# Reading a nanobody interface with the toxin RelE

We start with a 124-residue nanobody modelled against RelE, an addiction module toxin from Sphingomonadaceae. None of what follows has been measured: the structures are computed, and every verdict on binding is a prediction.

Target: MRQIEWMGSSKEDLMDMPEDVRGVFGHGLYLAQEGQRHTNAKPYGSNIELIERHDGDTYRCIYSVNIGDDIYVLHAFQKKSTSGIAVPKHVKATIDARFKAAKLLAAAKKAQSKQDI

Starting nanobody: QVQLQESGGGLVQAGGSLRLSCAASGRTFRFYNMGWFRQAPGKEREFVAAISPNGDITYDADSVKGRFAISRDNAKNTVYLQMNSLKPEDTAVYYCAADFMSPLSIRAEDYDYWGQGTQVTVSS

In silico complex, binder last:
């Protein structure tokens, strides 16, 4: 089973979400560990996005399945119901930075695995 | 947000057995690694055993290997520690801990939620 790698504060951020939202995102990540995809998952560039509405707010979780052998959770965040549909620039920057960090981490893990063989 | 409650502790003679249980609240139990830790008076909290969310991976501390077995029942939201061939050195407060969807860990600082503990006392 593929492991979950939490980038930056993504785990803490997801765990601060309502229990129902954590359950949906937990299930989506569990399916990803088995090589499957939640029916509500959507593309986010080369990554995957889970979206859940709860009490008028929208919650999102961005993860990658195409980096190494693991599942990398890049960002989990809340979008307030009062604004437009655009993702804030700092949220996109966070996802982009953590995607680059995930690729470096995966490369380092692959290099270490070859040394251990 | 997950509440954990241990039970099954008590006094037992050396060589005896106990089964600890840890009941978890909520609907997301199946997504947690579960661990057992123990702390004897005057000592640091020590890893005992850990189990992955679906139960396919377990770790045991060397000091309990072959004597203790961790298991879980996700339908009952419960994790267990079967403790056999108990020694006076096993005397401690035993804590159940939960860690959301991370690589299975033996480090106490990686666990998000903790129970209140249950006392196990092994007499010689």
């Amino acid at each position: 089973m593929r492991q979950i790698e939490w980038m930056g504060s993504s785990k803490e951020d997801l765990m601060d979400m309502p229990e129902d939202v954590r359950g949906v995102f937990g299930h989506g990540l569990y399916l990803a560990q088995e090589g499957q995809r939640h029916t509500n998952a959507k593309p986010y560039g080369s990554n995957i996005e889970l979206i859940e509405r709860h009490d008028g707010d929208t919650y999102r979780c961005i993860y990658s399945v195409n980096i190494g052998d693991d599942i990398y959770v890049l960002h989990a965040f809340q979008k307030k119901s009062t604004s437009g549909i655009a993702v804030p620039k700092h949220v996109k920057a966070t996802i982009d930075a953590r995607f680059k960090a995930a690729k470096l981490l995966a490369a380092a893990k692959k290099a270490q695995s070859k040394q251990d063989i | 947000q997950v509440q954990l409650q241990e039970s099954g502790g008590g006094l037992v003679q050396a060589g005896g057995s106990l089964r600890l249980s840890c009941a978890a609240s909520g609907r997301t139990f199946r997504f947690y690694n579960m661990g057992w830790f123990r702390q004897a008076p005057g000592k640091e909290r020590e890893f005992v055993a850990a189990i992955s969310p679906n139960g396919d991976i377990t770790y045991d501390a060397d000091s309990v290997k072959g004597r203790f077995a961790i298991s879980r029942d996700n339908a009952k939201n419960t994790v267990y520690l079967q403790m056999n061939s108990l020694k006076p050195e096993d005397t401690a407060v035993y804590y159940c801990a939960a860690d959301f969807m991370s690589p299975l860990s033996i480090r106490a600082e990686d666990y998000d939620y903790w129970g209140q503990g249950t006392q196990v006392t092994v007499s010689s």

Numbering runs sequentially along each chain, with no antibody scheme. The nanobody's CDR3 lies across a target strand and the neighbouring helices. Its Phe100 rests on the target's Trp6, Leu14 and Met15, its Met101 reaches Gly26, Leu29 and Tyr30, and its Asp99, Ser102 and Asp112 gather around the target's Lys11. CDR1 covers the helical stretch from Glu19 to His27.

Each mutant is built from the best design so far, the incumbent, and replaces it only by ranking higher.

## 1. p.Met101Tyr

This CDR3 change scores far below the incumbent. Met101 makes a backbone hydrogen bond to the target's Trp6 and lies against Gly26, Leu29 and Tyr30. With tyrosine, no reliable pose emerges. Perhaps a rigid ring cannot follow the space that a flexible methionine fills.

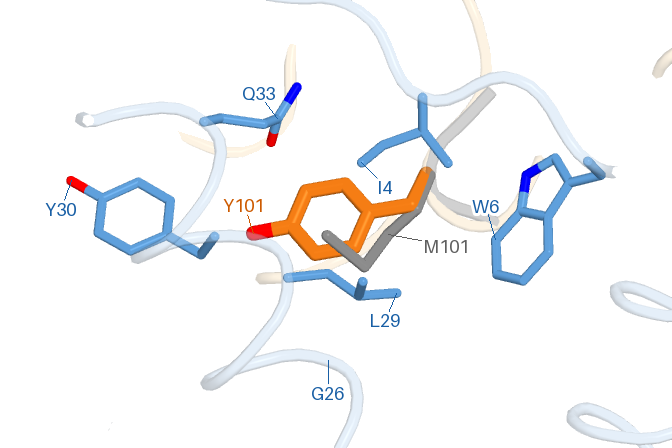
The p.Met101Tyr change, with the old side chain in gray, the new one in orange, and target residues including Trp6, Leu29 and Tyr30 in blue. Here and below, any dashes link polar atoms that lie close in one sampled model; the text goes by what most predictions agree on, which may be fewer bonds.

## 2. p.Phe31Leu and p.Tyr113His

Together, these changes are predicted to be neutral. In CDR1, Phe31 covers the target's Gly23, Gly26 and His27, whereas leucine keeps only Gly26. In CDR3, histidine takes over tyrosine's contact with Met15, and Phe100 picks up the target's Arg22. Both sites seem to have some latitude, though opposing effects could cancel.

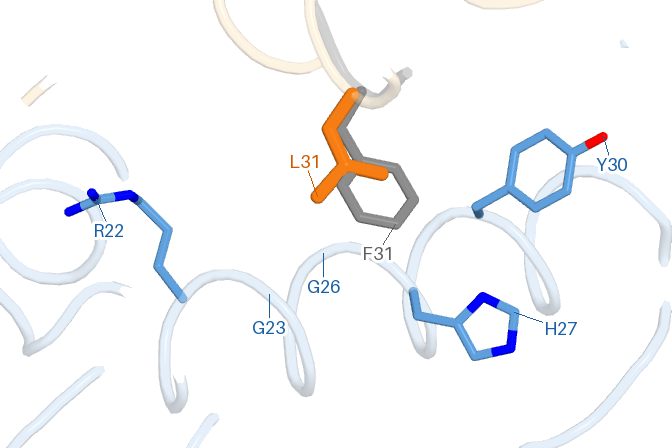
The p.Phe31Leu change beside target Gly23, Gly26 and His27.

## 3. p.Pro103Trp

Here the mutant ranks far lower. Pro103, in CDR3, sits against Gln3 on the target strand, and the tryptophan version cannot be placed with confidence. The double ring may simply be too large.

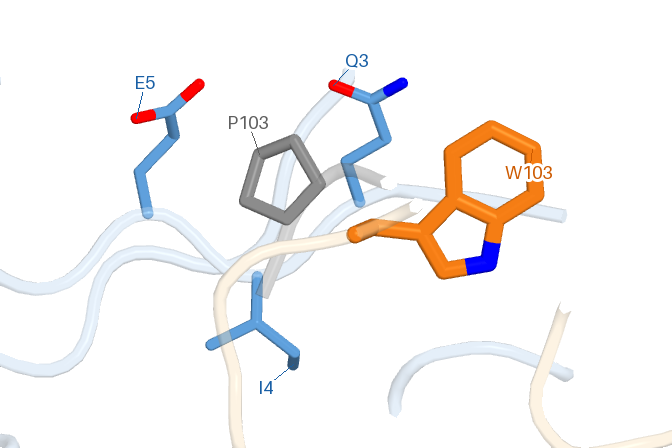
The p.Pro103Trp change laid onto the earlier pose, near target Gln3, Ile4 and Glu5.

## 4. p.Ser102Val

Valine comes out far behind in the prediction. The serine it replaces in CDR3 hydrogen-bonds to the target's Lys11, and the mutant has no dependable pose. Valine adds bulk and lacks a hydroxyl, and either could be the problem.

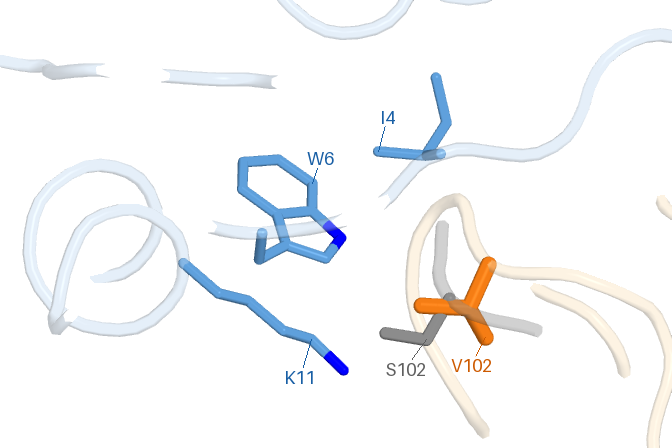
The p.Ser102Val change near target Trp6 and Lys11.

## 5. p.Thr28Gln

This one is predicted to be deleterious. Thr28, in CDR1, leans on the target's Arg22. With glutamine the binding arrangement becomes uncertain, so we can only suggest that a short side chain fits better against this helix.

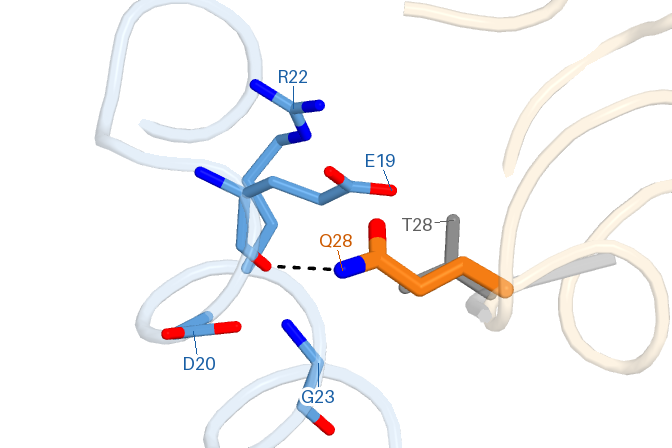
The p.Thr28Gln change near target Glu19 and Arg22.

## 6. p.Pro53Tyr

The mutant scores above the incumbent and takes its place. Pro53, in CDR2, has no consistent contact with the target. Tyrosine reaches across, laying its ring against Tyr30 and hydrogen-bonding to Gln33. The nanobody's Thr28 also settles against Glu19, making a backbone hydrogen bond. The gain plausibly comes from putting an idle position to work.

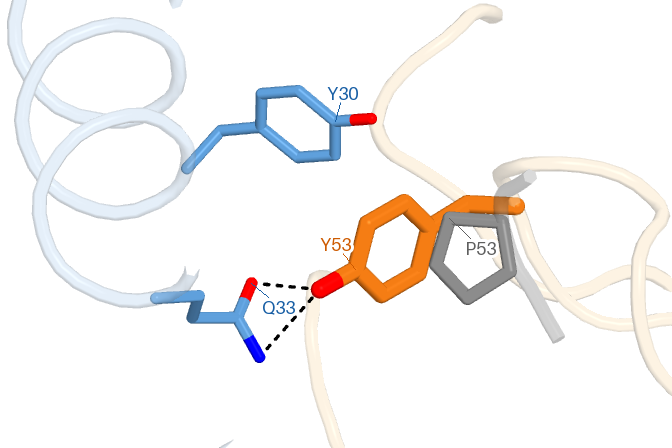
The p.Pro53Tyr change with target Tyr30 and Gln33.

## 7. p.Met101Val and p.Tyr113Asp

This pair ranks lower. Val101 keeps the backbone bond to the target's Trp6 and packs against Trp6, Leu29 and Tyr30, but misses Gly26. Asp113 only grazes Met15, where tyrosine sat firmly.

Elsewhere, the nanobody's Phe31 gains contact with Tyr30 and Phe100 with Arg22, while the hydrogen bonds from Thr28 to Glu19 and from Tyr53 to Gln33 disappear. Both replacements offer less nonpolar surface, a possible cause, but we cannot divide the blame.

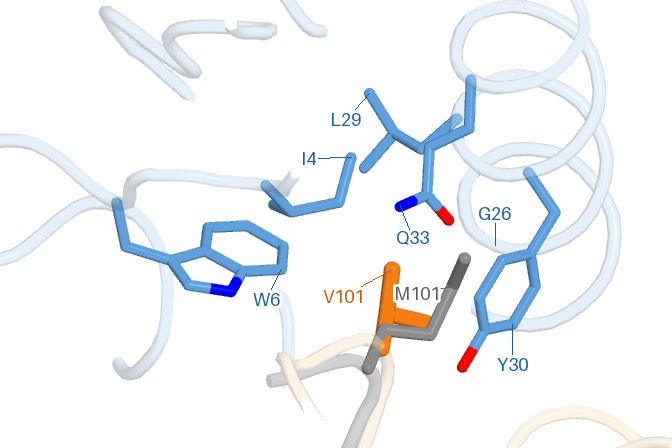
The p.Met101Val change among target Trp6, Gly26, Leu29 and Tyr30.

## 8. p.Arg27Asn and p.Ala108Arg

The double mutant comes out ahead in the prediction, and both changes carry forward. In CDR1, Asn27 retains the backbone bond to the target's Glu19 and trades arginine's salt bridge with Asp20 for a hydrogen bond. Position 108, in CDR3, has no stable target contact before or after. These contacts do not explain the gain, and neither change can claim it alone.

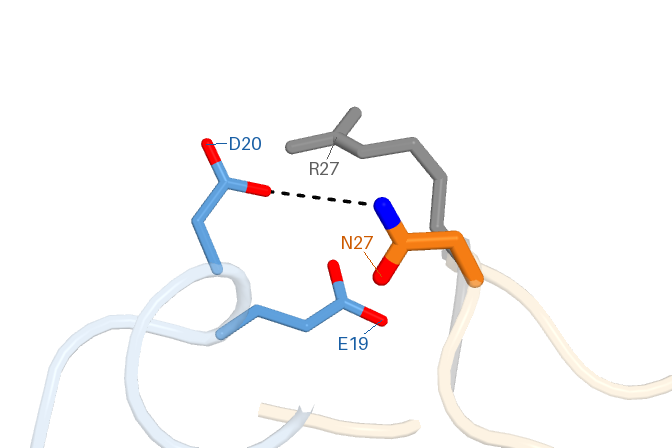
The p.Arg27Asn change facing target Glu19 and Asp20.

## 9. p.Gly26Leu and p.Ser102Arg

These changes score far below the incumbent. The nanobody's own Gly26, in CDR1, just brushes the target's Glu19, while Ser102 now hydrogen-bonds to both Trp6 and Lys11. The mutant yields no trustworthy pose. Arginine would bring bulk and positive charge beside a lysine, although losing glycine's backbone freedom could also matter.

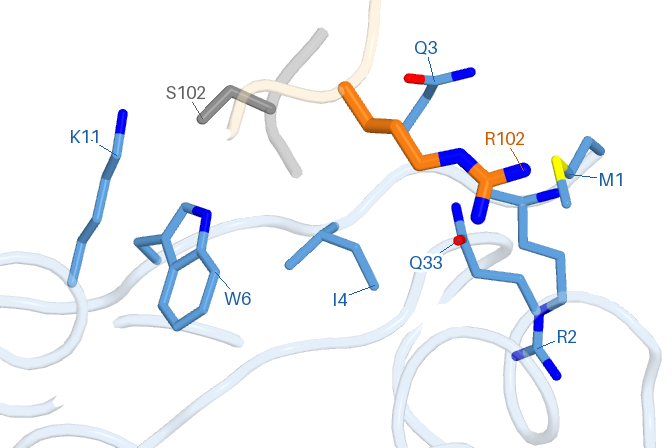
The p.Ser102Arg change laid onto the earlier pose, near target Ile4, Trp6 and Lys11.

## 10. p.Asn27Asp and p.Tyr53Phe

The prediction puts this mutant far behind. Asp27 keeps the backbone bond to the target's Glu19 but loses the hydrogen bond to Asp20, and its negative charge sits close to both acids. Phe53 packs against Tyr30 and Met1 but has no hydroxyl for Gln33. The nanobody's Thr28 also loses a hydrogen bond to Glu19. Repulsion and lost bonds are both plausible causes.

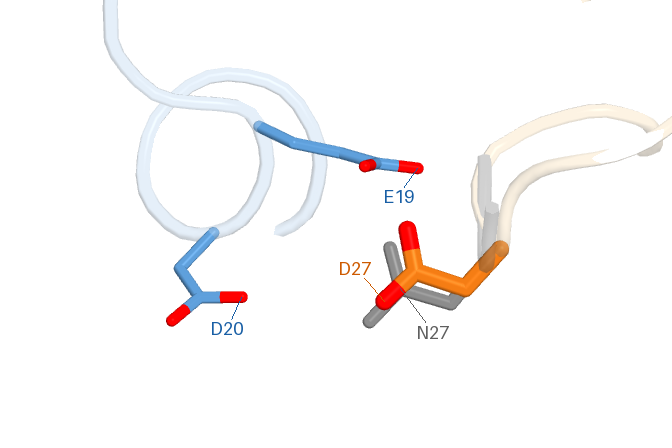
The p.Asn27Asp change next to target Glu19 and Asp20.

## 11. p.Pro103Val

Valine ranks about level, so the incumbent stays. It touches the target's Gln3 as proline does, while neighbouring Ser102 gives up its bond to Trp6. Apparently, neither that bond nor the proline ring is essential.

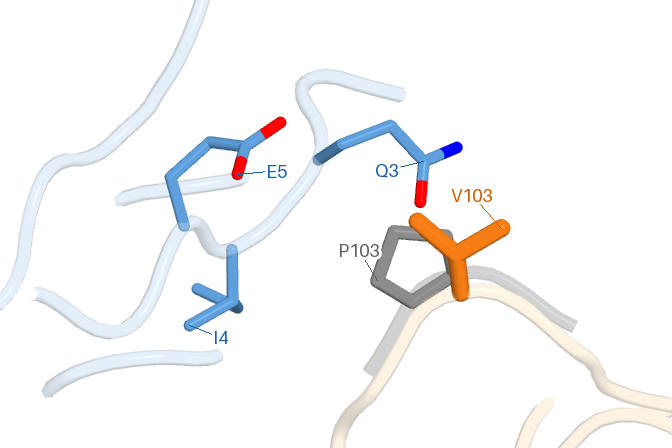
The p.Pro103Val change beside target Gln3, Ile4 and Glu5.

## 12. p.Ser102Met

Methionine is predicted to be strongly deleterious. It displaces the serine that bonds to the target's Trp6 and Lys11, and no convincing pose remains. Taken with valine and arginine, this suggests a need for something small and polar.

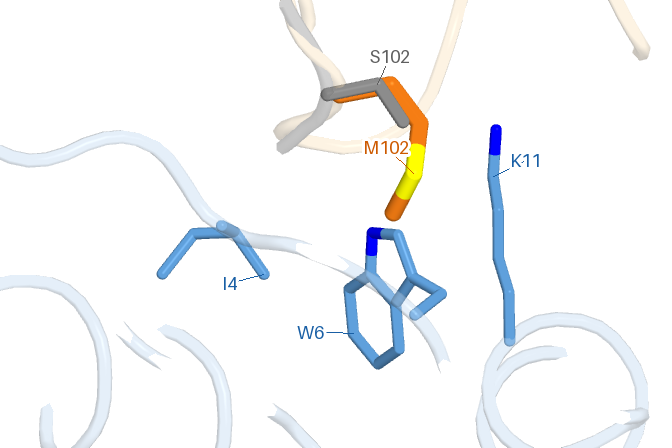
The p.Ser102Met change laid onto the earlier pose, near target Trp6 and Lys11.

## 13. p.Asp99Thr

This mutant ranks far lower. Asp99, in CDR3, forms a salt bridge with the target's Lys11, and with neutral threonine the complex has no well-defined pose. We can infer that Asp112, which pairs with the same lysine, is not enough by itself.

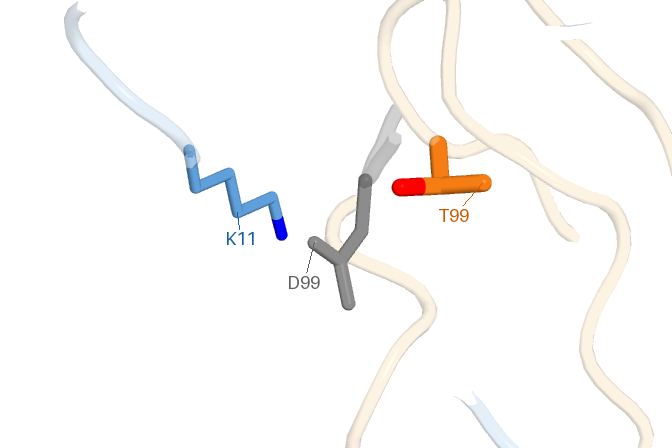
The p.Asp99Thr change opposite target Lys11.

## 14. p.Pro103His

Histidine is predicted to be beneficial, giving us a new incumbent. It preserves proline's contact with the target's Gln3 and adds a hydrogen bond to Glu5, although Ser102 loses its bond to Trp6. Valine kept the same packing without any gain, so the new polar contact is the likely difference.

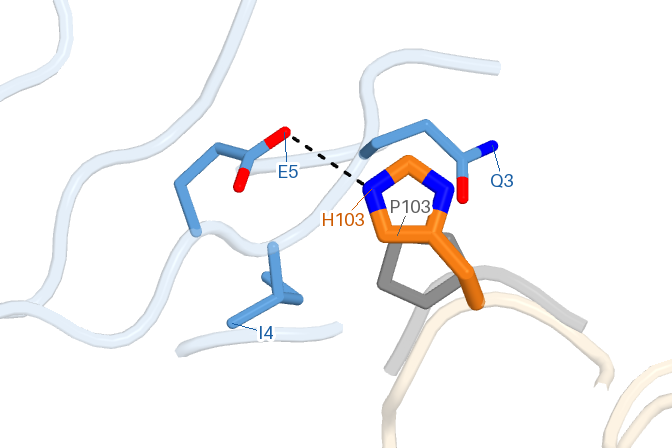
The p.Pro103His change with target Gln3 and Glu5.

## 15. p.Tyr53Phe

On its own, this change scores far below the incumbent. The ring still meets the target's Tyr30, but the hydrogen bond to Gln33 is gone. Only a hydroxyl has been removed, which points to that bond as central to tyrosine's value. This change could also account for mutant 10, leaving the cost of Asp27 unknown.

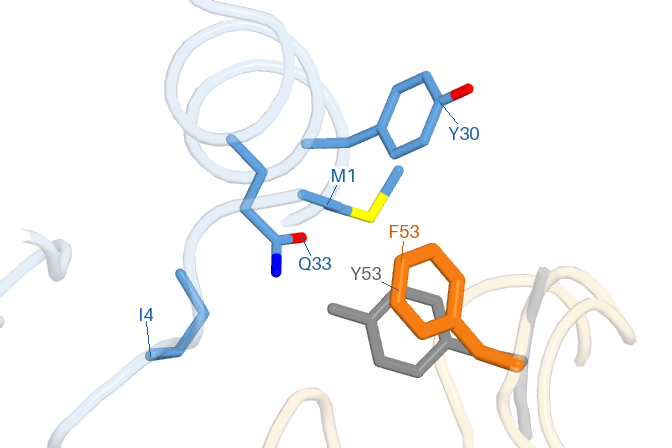
The p.Tyr53Phe change near target Tyr30 and Gln33.

## 16. p.Tyr32Phe

The mutant comes out behind in the prediction. Either ring at this CDR1 position rests on the target's Met15, and the differences appear elsewhere. The nanobody's Asn27 gains packing against Glu19, but Thr28 loses its hydrogen bond and packing there, and Asp112 loses its salt bridge to Lys11. The hydroxyl may help position the loops, though the contacts do not show how.

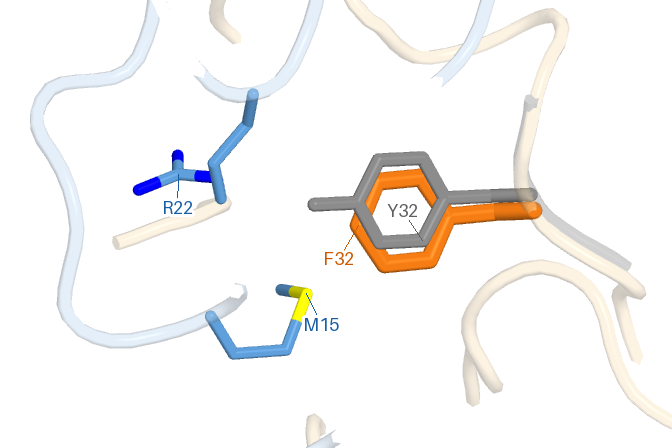
The p.Tyr32Phe change by target Met15 and Arg22.

## 17. p.Met101Pro

Proline ranks far lower. Methionine bonds through its backbone to the target's Trp6 and extends to Gly26, Leu29 and Tyr30, whereas this mutant finds no credible pose. Proline has little reach, constrains the loop and lacks a backbone NH, any of which could disrupt that arrangement.

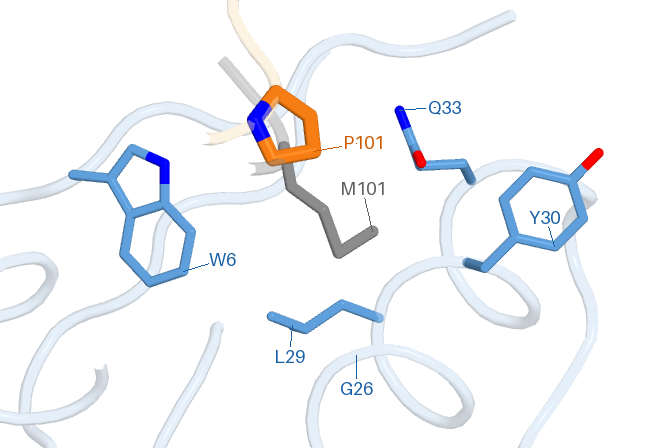
The p.Met101Pro change laid onto the earlier pose, near target Trp6, Leu29 and Tyr30.

## 18. p.Phe31Gly

Glycine is predicted to be highly deleterious. It removes the ring covering the target's Gly23, Gly26 and His27, and the pose becomes unreliable. Target glycines leave the helix surface open for a partner's side chain. Since leucine was tolerated in mutant 2, hydrophobic bulk probably matters more than aromaticity.

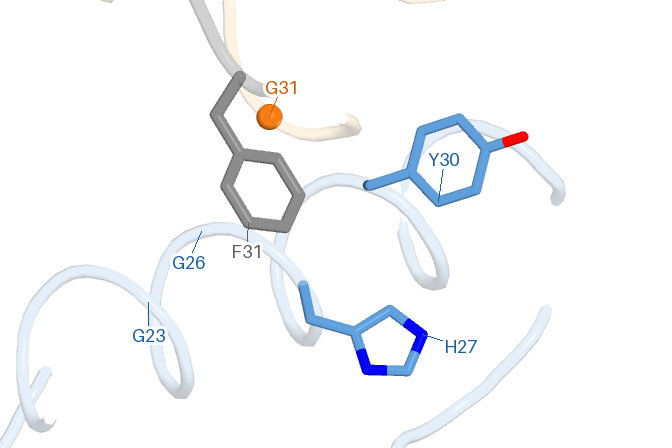
The p.Phe31Gly change facing target Gly23, Gly26 and His27.

## What the predictions favor

The best design is mutant 14, which carries p.Arg27Asn, p.Pro53Tyr, p.Pro103His and p.Ala108Arg. It ranks far above the start, with a confidently modelled interface.

Final nanobody: QVQLQESGGGLVQAGGSLRLSCAASGNTFRFYNMGWFRQAPGKEREFVAAISYNGDITYDADSVKGRFAISRDNAKNTVYLQMNSLKPEDTAVYYCAADFMSHLSIRREDYDYWGQGTQVTVSS

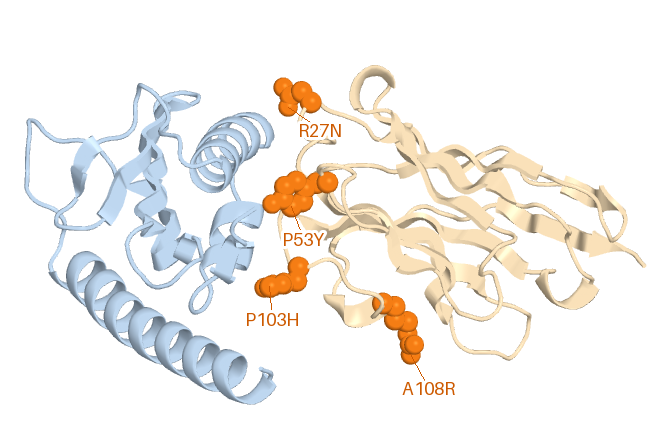
The final complex, with the target in pale blue, the nanobody in pale orange, and side chains that differ from the start as orange spheres.

The predictions favor a hydrophobic core: flexible Met101 against the target's Leu29 and Tyr30, and a substantial nonpolar side chain at 31 over the helix glycines. Phe100, never varied, covers Trp6, Leu14 and Met15, with the nanobody's Tyr32 and Tyr113 also resting on Met15.

Around that core, they favor well-placed polar groups. The target's Lys11 is met by acidic Asp99 and Asp112 and a small Ser102. Tyr53 supplies a hydroxyl for Gln33, and His103 a partner for Glu5. Asn27 and Thr28 face the acidic patch at Glu19 and Asp20, though Asn27 earned its place only together with Arg108.

The predictions argue against enlarging Ser102, neutralizing Asp99, stripping the side chain from 31, or removing the hydroxyl from Tyr53 or Tyr32. They also disfavor tyrosine or proline at 101, tryptophan at 103 and glutamine at 28. An acid at 27 or 113 deserves caution, although each was seen only alongside another change.